# Substitutions at the interface of a nanobody with a ribosomal subunit interface protein

The target was a ribosomal subunit interface protein from Bacteroidota, possibly a single domain of it, and the binder was a nanobody (VHH).

Target sequence: MKLRIESPSHKISSSLKSFITEKTTALERFYKDIQEVEVTLVNEVKGAKEVVLCTLNIRVPGKDEYVKGKSSIFEDAVLKALDAAKRRLRIRKTQLQAAKRKKTPNRTINNKTARKTASS

Starting nanobody: QVQLVESGGGLVQAGGSLRLSCAVSGRTSSVFGAGWFRQAPGKEREFVATIFWYSGKTLYADSVKGRFTISRDTAKNMVFLQMNSLKIEDTALYYCAVSSSADLAGAYRAEGYDYWGQGTQVTVSS

Co-folded model of the target and the binder:
Amino acid sequence: MKLRIESPSHKISSSLKSFITEKTTALERFYKDIQEVEVTLVNEVKGAKEVVLCTLNIRVPGKDEYVKGKSSIFEDAVLKALDAAKRRLRIRKTQLQAAKRKKTPNRTINNKTARKTASS
Amino acid sequence: QVQLVESGGGLVQAGGSLRLSCAVSGRTSSVFGAGWFRQAPGKEREFVATIFWYSGKTLYADSVKGRFTISRDTAKNMVFLQMNSLKIEDTALYYCAVSSSADLAGAYRAEGYDYWGQGTQVTVSS
Repeated sequence: MKLRIESPSHKISSSLKSFITEKTTALERFYKDIQEVEVTLVNEVKGAKEVVLCTLNIRVPGKDEYVKGKSSIFEDAVLKALDAAKRRLRIRKTQLQAAKRKKTPNRTINNKTARKTASS
Repeated sequence: QVQLVESGGGLVQAGGSLRLSCAVSGRTSSVFGAGWFRQAPGKEREFVATIFWYSGKTLYADSVKGRFTISRDTAKNMVFLQMNSLKIEDTALYYCAVSSSADLAGAYRAEGYDYWGQGTQVTVSS
């Protein structure tokens, strides 16, 4: 899996980068087919309050998963986003298993040509 | 288990400086924050400063802002407190503590810290 870390508003420390790398790489234990994760950290100050937003864009076959974690602490925002990612990936795995069950051999194959020729 | 060993306390004249150190050992991968607290005789333990381990974000008690600086060395698992412009009221037993949670509210309170050192005495004389 490829990993990209973006922090457009602030420089992040090498220790925080290593933390993010370790935790996002561990997502592969939850879902095998992760192609890329983009991590975006934005730090906003509103009045006296500081808010960190961590966004994960998780590229998997089919469609991407997109989750956020919000906190006044960088580490916590990252952990919250990762928890959300784990929940989304678990749901996706369950949905894929349900979709496989709907494709069982008892489905009828329709012949559109046979239907169209019935009127003539 | 995490173990903490403080050093650097001592006797210093008012207006002087002192640097406290805290060596953190054991299962350090579970450390998300490190802080300093102090306790003067007859008083409750009070928050001094904290640093979040990975981001380096710092928090300070109002009474020490501008005079004290917390820092850490993640490669050496060390926490430091540089204390400048010391006052008689800074006299206390200073404790190093670490937290396994990244909780802002808990960072200000002793209850938010899982492991503690034995403390190092700082005495400021007139």

Residues are numbered sequentially along each chain, not by an antibody scheme. The site on the target comprised helical residues S15, L16, F19, F74, E75, D76 and L79, strand residue E50, and loop residues S13, S72 and I73. All structures and binding outcomes here were predicted rather than measured. Each step made one substitution in the best design so far, termed the reference.

## Step 1: L104Y

Tyrosine replaced L104 in CDR3, which rested against target I73. The variant was expected to be a weaker binder. It could not be placed reliably on the target, leaving the cause uncertain.

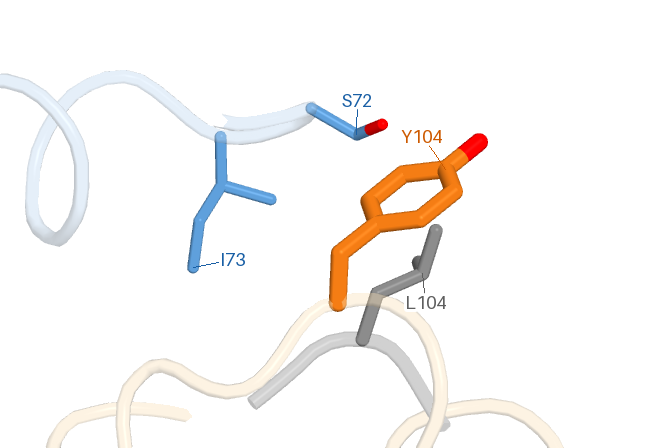
L104Y beside target S72 and I73, with the old side chain gray, the new one orange and target residues blue. Only one of the repeated predictions is pictured each time, with dashes for its possible hydrogen bonds; the text follows the consensus of the predictions, so the two can differ.

## Step 2: F32L

In CDR1, F32 packed against target F19, E75 and L79, and was changed to leucine. The result was far superior by the score and became the reference. Leucine retained only the F19 contact. Since less contact accompanied the gain, a smaller hydrophobic group may have let the nanobody settle more comfortably against the helices.

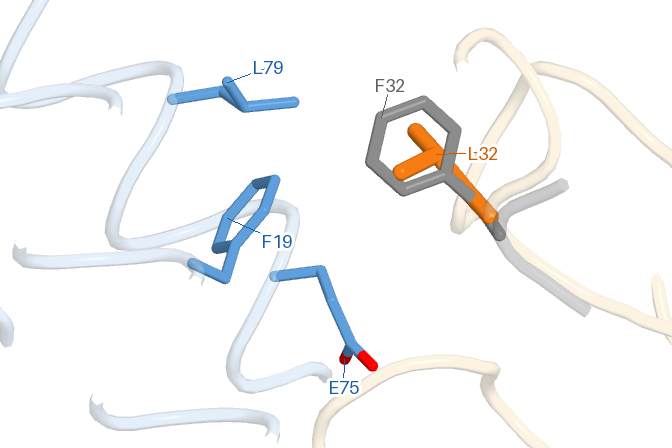
F32L with target F19, E75 and L79.

## Step 3: A102G

CDR3 residue A102, which now lay against target I73 and D76, became glycine. A much weaker binder was expected. Glycine only grazed those residues and L79, suggesting that the alanine methyl had filled a small space or restrained the loop.

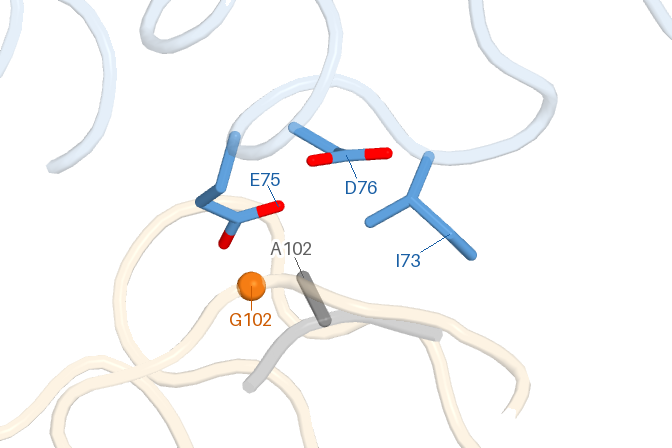
A102G with target I73, E75 and D76.

## Step 4: L32W

The binder's L32, in contact with target F19, was exchanged for tryptophan. This design was far inferior by the score. No dependable binding arrangement emerged, consistent with limited room at a position where leucine had already outperformed phenylalanine.

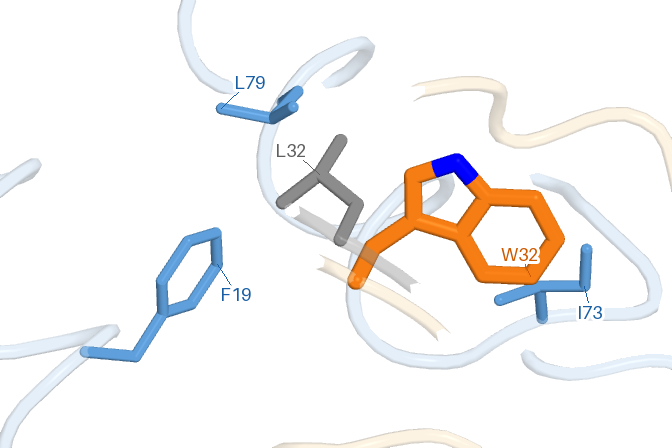
L32W with target F19, I73 and L79.

## Step 5: Y54M

Methionine replaced Y54 in CDR2, which packed against target S15, L16, F19 and E75 and hydrogen-bonded through its backbone to S13, S15 and E75. Predicted binding was much weaker. The complex was no longer modelled with confidence, perhaps because a flexible chain could not fill this surface as a flat ring did.

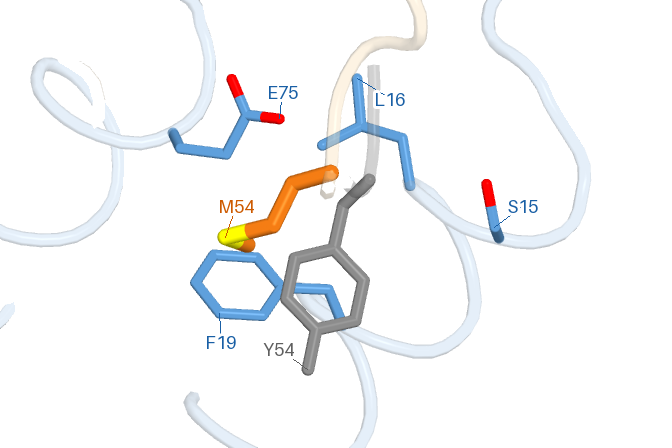
Y54M laid onto the earlier design's pose, with target S15, L16, F19 and E75.

## Step 6: K57H

K57 in CDR2 formed a salt bridge with target E50, hydrogen-bonded to the backbone of S72 and lay along I73. Its substitution by histidine was inferior by the score. Only a marginal I73 contact remained, probably because histidine, shorter and mostly neutral, could not reproduce lysine's polar interactions.

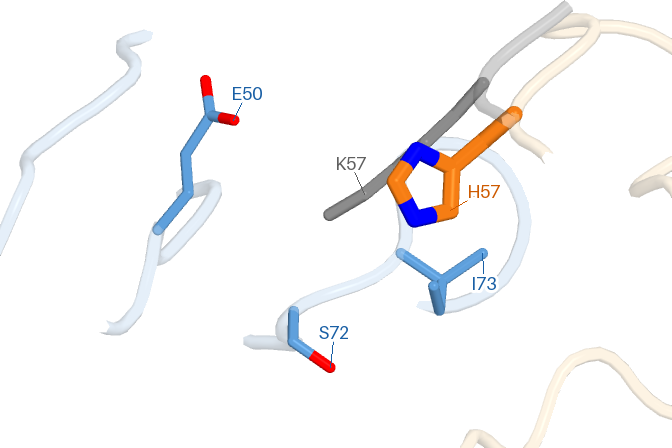
K57H with target E50, S72 and I73.

## Step 7: S55H

Histidine was introduced at S55, a CDR2 residue that touched target F74 and hydrogen-bonded to E75 through both backbone and side chain. The variant was expected to be a far weaker binder. Its placement was uncertain, and the ring plausibly crowded a spot where a small hydroxyl suited the carboxylate.

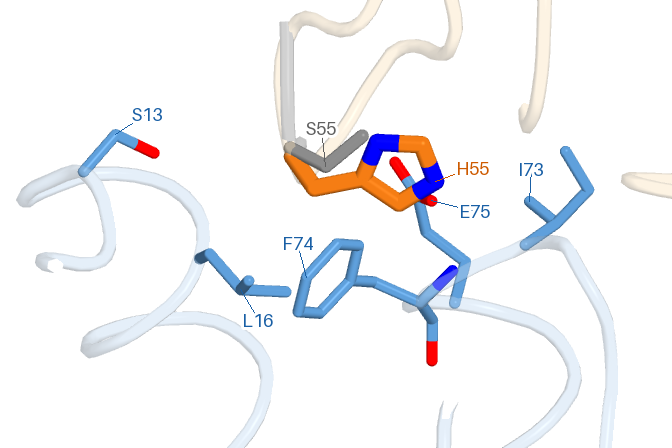
S55H laid onto the earlier design's pose, with target S13, L16, I73, F74 and E75.

## Step 8: K57S

Serine took the place of binder K57, the partner of target E50, S72 and I73. Weaker binding was expected. Serine lost these contacts and merely brushed F74, again pointing to a need for lysine's reach and positive charge.

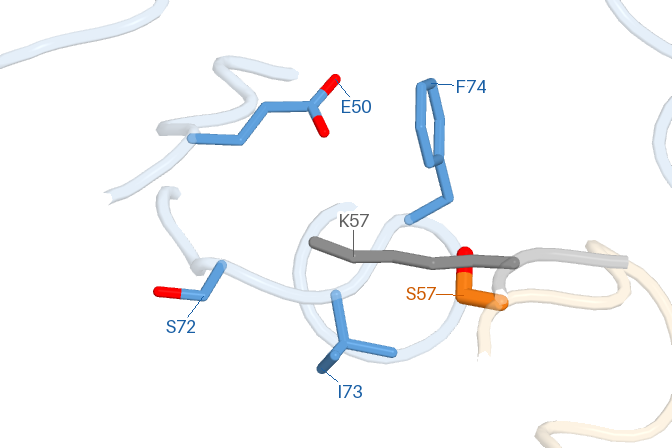
K57S with target E50, S72, I73 and F74.

## Step 9: F52L

F52 in CDR2, whose ring lay against target I73, was changed to leucine. By the score, the variant was far inferior. It had no reliable bound position, which suggested that hydrophobic character alone was insufficient here.

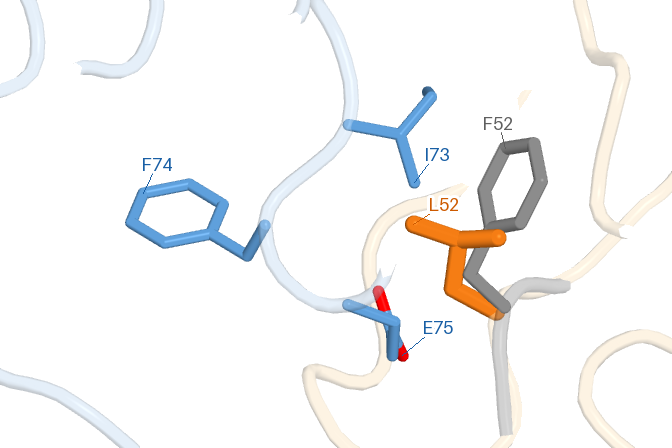
F52L laid onto the earlier design's pose, with target I73, F74 and E75.

## Step 10: W53N

Asparagine replaced CDR2 residue W53, which made only glancing contact with target E75. The expectation was a much weaker binder, and no convincing complex was obtained. So slight a contact did not explain the loss, although tryptophan may have supported the shape of the loop.

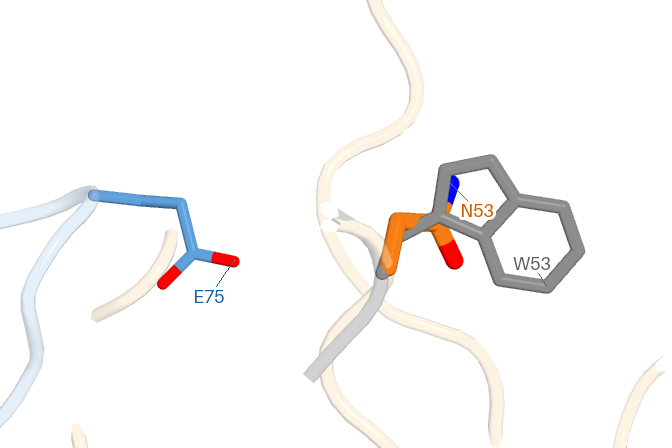
W53N with target E75.

## Step 11: A102Q

Binder A102, adjoining target I73 and D76, was enlarged to glutamine. This proved far inferior by the score. Glutamine held no consistent contact with the target. Taken with the glycine result, this implied a preference for a small side chain over either none or a long polar one.

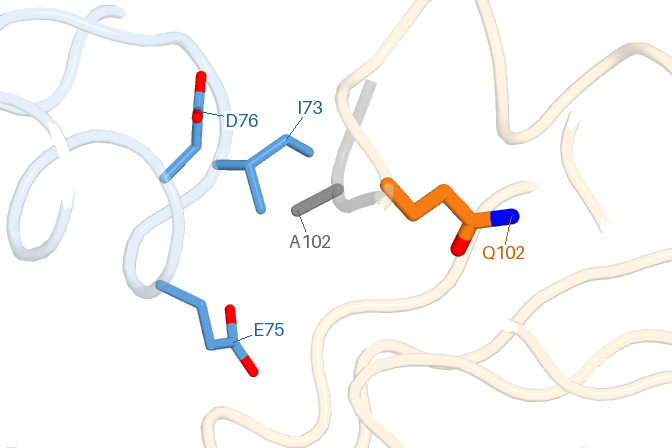
A102Q with target I73, E75 and D76.

## Step 12: S55Y

Tyrosine was substituted for binder S55, the neighbour of target F74 and hydrogen-bond partner of E75. The design was expected to bind much more weakly. As with histidine, its position on the target was unresolved, probably because a bulky ring could not fit where serine had.

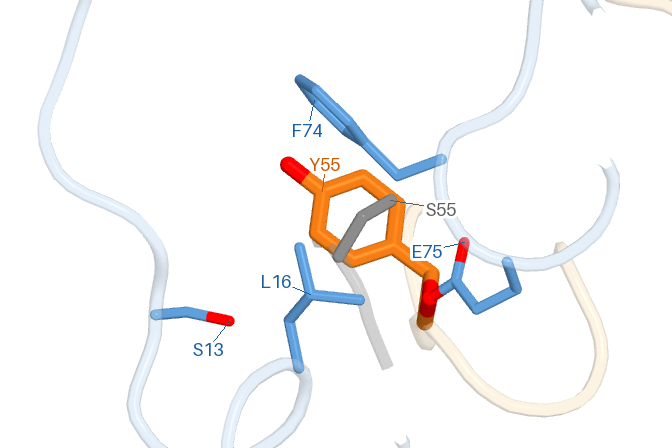
S55Y with target S13, L16, F74 and E75.

## Step 13: F52I

Binder F52, resting on target I73, became isoleucine. The outcome was far inferior by the score. No trustworthy pose resulted, and this branched side chain, like leucine, presumably lacked the breadth of the ring.

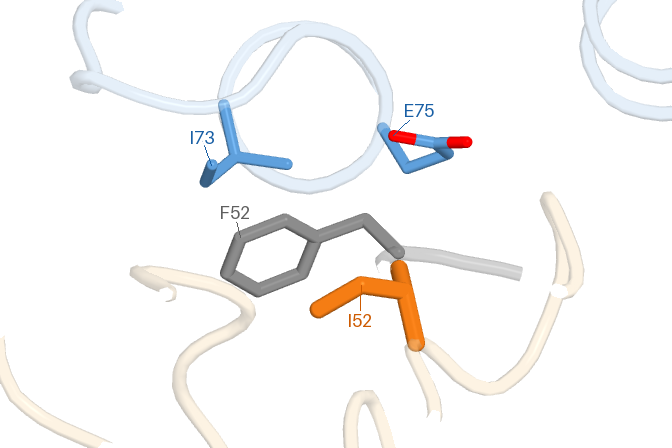
F52I with target I73 and E75.

## Step 14: F52M

Methionine was next placed at binder F52, opposite target I73. A far weaker binder was expected, and the docking was again uncertain. Flexibility evidently did not compensate, strengthening the inference that the aromatic shape mattered.

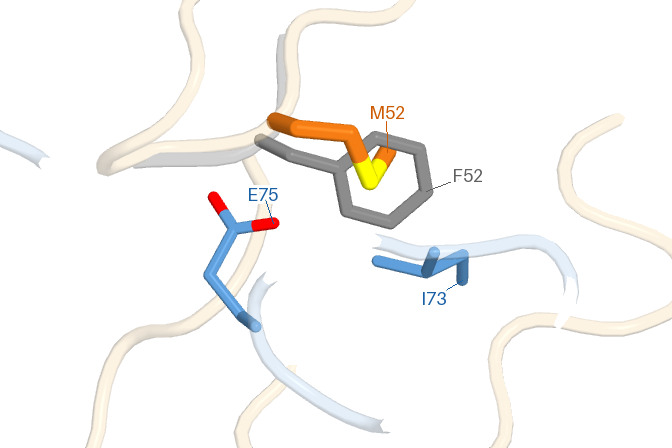
F52M with target I73 and E75.

## Step 15: G33T

G33 in CDR1, which had no persistent target contact, was changed to threonine. The variant was superior by the score, and the reference thereafter carried F32L/G33T. Threonine made no persistent contact either, so the interface offered no direct explanation. It may have stiffened CDR1 or improved packing within the nanobody.

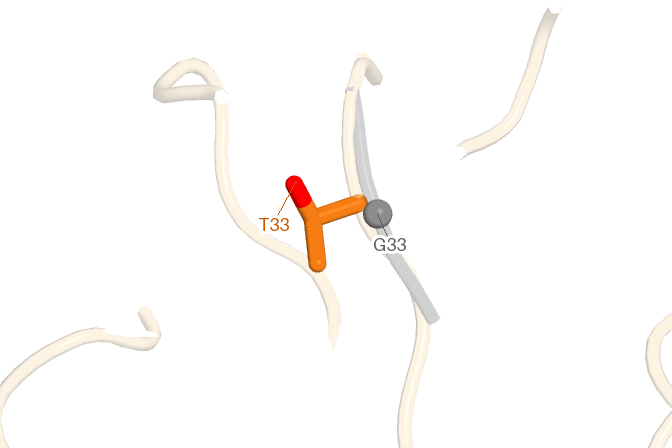
G33T, with no target residue close enough to be drawn.

## Step 16: K57H

In the new reference, histidine again replaced K57, which still engaged target E50, S72 and I73. This time a much weaker binder was expected. Histidine kept no stable target contact, supporting the importance of a long cationic side chain in both backgrounds.

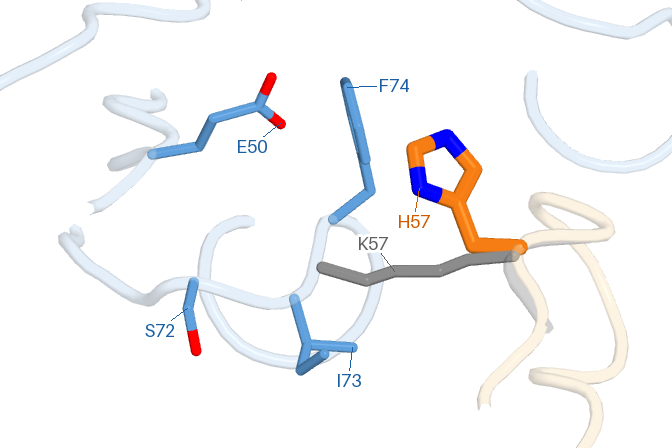
K57H with target E50, S72, I73 and F74.

## Step 17: L104Y

Binder L104, still against target I73, was once more exchanged for tyrosine. The variant was inferior by the score, as in the starting background. Tyrosine preserved the I73 contact here, so lost contact did not account for the decline. Leucine may simply have fitted better.

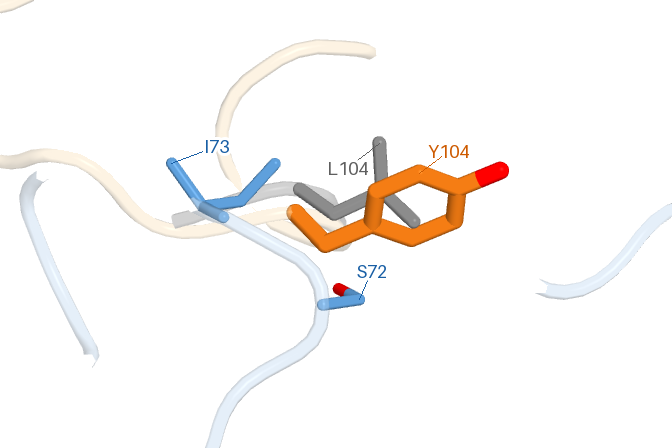
L104Y with target S72 and I73.

## Step 18: Y54H

Histidine replaced binder Y54, which engaged target S13, S15, L16, F19 and E75. The two designs were comparable by the score, and the reference was retained. Histidine kept the packing and the backbone hydrogen bonds to S13 and E75, while its side chain took over bonding to S15, reaching both backbone and hydroxyl. Elsewhere, binder A102 gained contact with target E75, and framework R72 lost its hydrogen bond to target S15. These changes may have balanced, with a flat ring supplying what methionine could not.

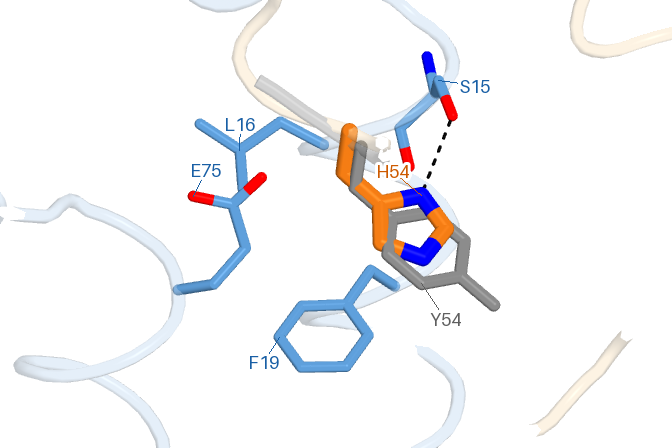
Y54H with target S15, L16, F19 and E75.

## The final design: F32L/G33T

The best design carried F32L/G33T and was expected to be a far stronger binder than the starting nanobody, although its interface was predicted with only moderate confidence.

Final sequence: QVQLVESGGGLVQAGGSLRLSCAVSGRTSSVLTAGWFRQAPGKEREFVATIFWYSGKTLYADSVKGRFTISRDTAKNMVFLQMNSLKIEDTALYYCAVSSSADLAGAYRAEGYDYWGQGTQVTVSS

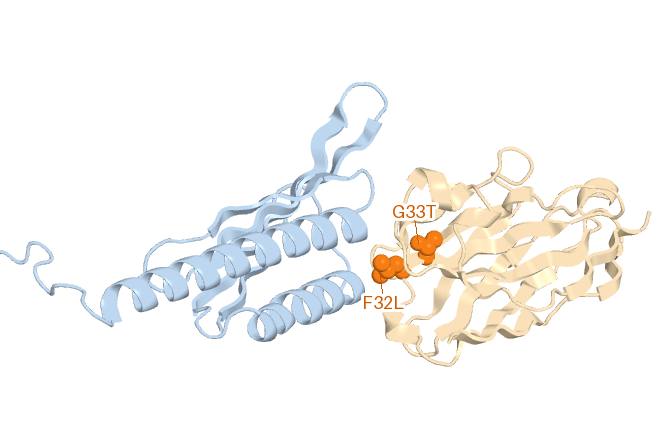
The final complex, with the target pale blue, the binder pale orange and the side chains changed by F32L/G33T as orange spheres.

The predictions favored an interface carried chiefly by CDR2. It called for an aromatic F52 against target I73, a tyrosine or histidine ring at position 54 against target S15, L16 and F19, a small S55 hydrogen-bonding to target E75, and a long, positive K57 reaching target E50 and S72. Around this core, leucine was preferred at binder positions 32 and 104, facing target F19 and I73 respectively. The binder's T33, W53 and A102 were also favored despite little steady contact in the final model, while framework R72, bonded to target S15, went untested.

The changes to avoid, by these predictions, were bulky rings at binder positions 32, 55 and 104, loss of the ring at 52, 53 or 54, shorter and uncharged residues at 57, and either glycine or glutamine at 102.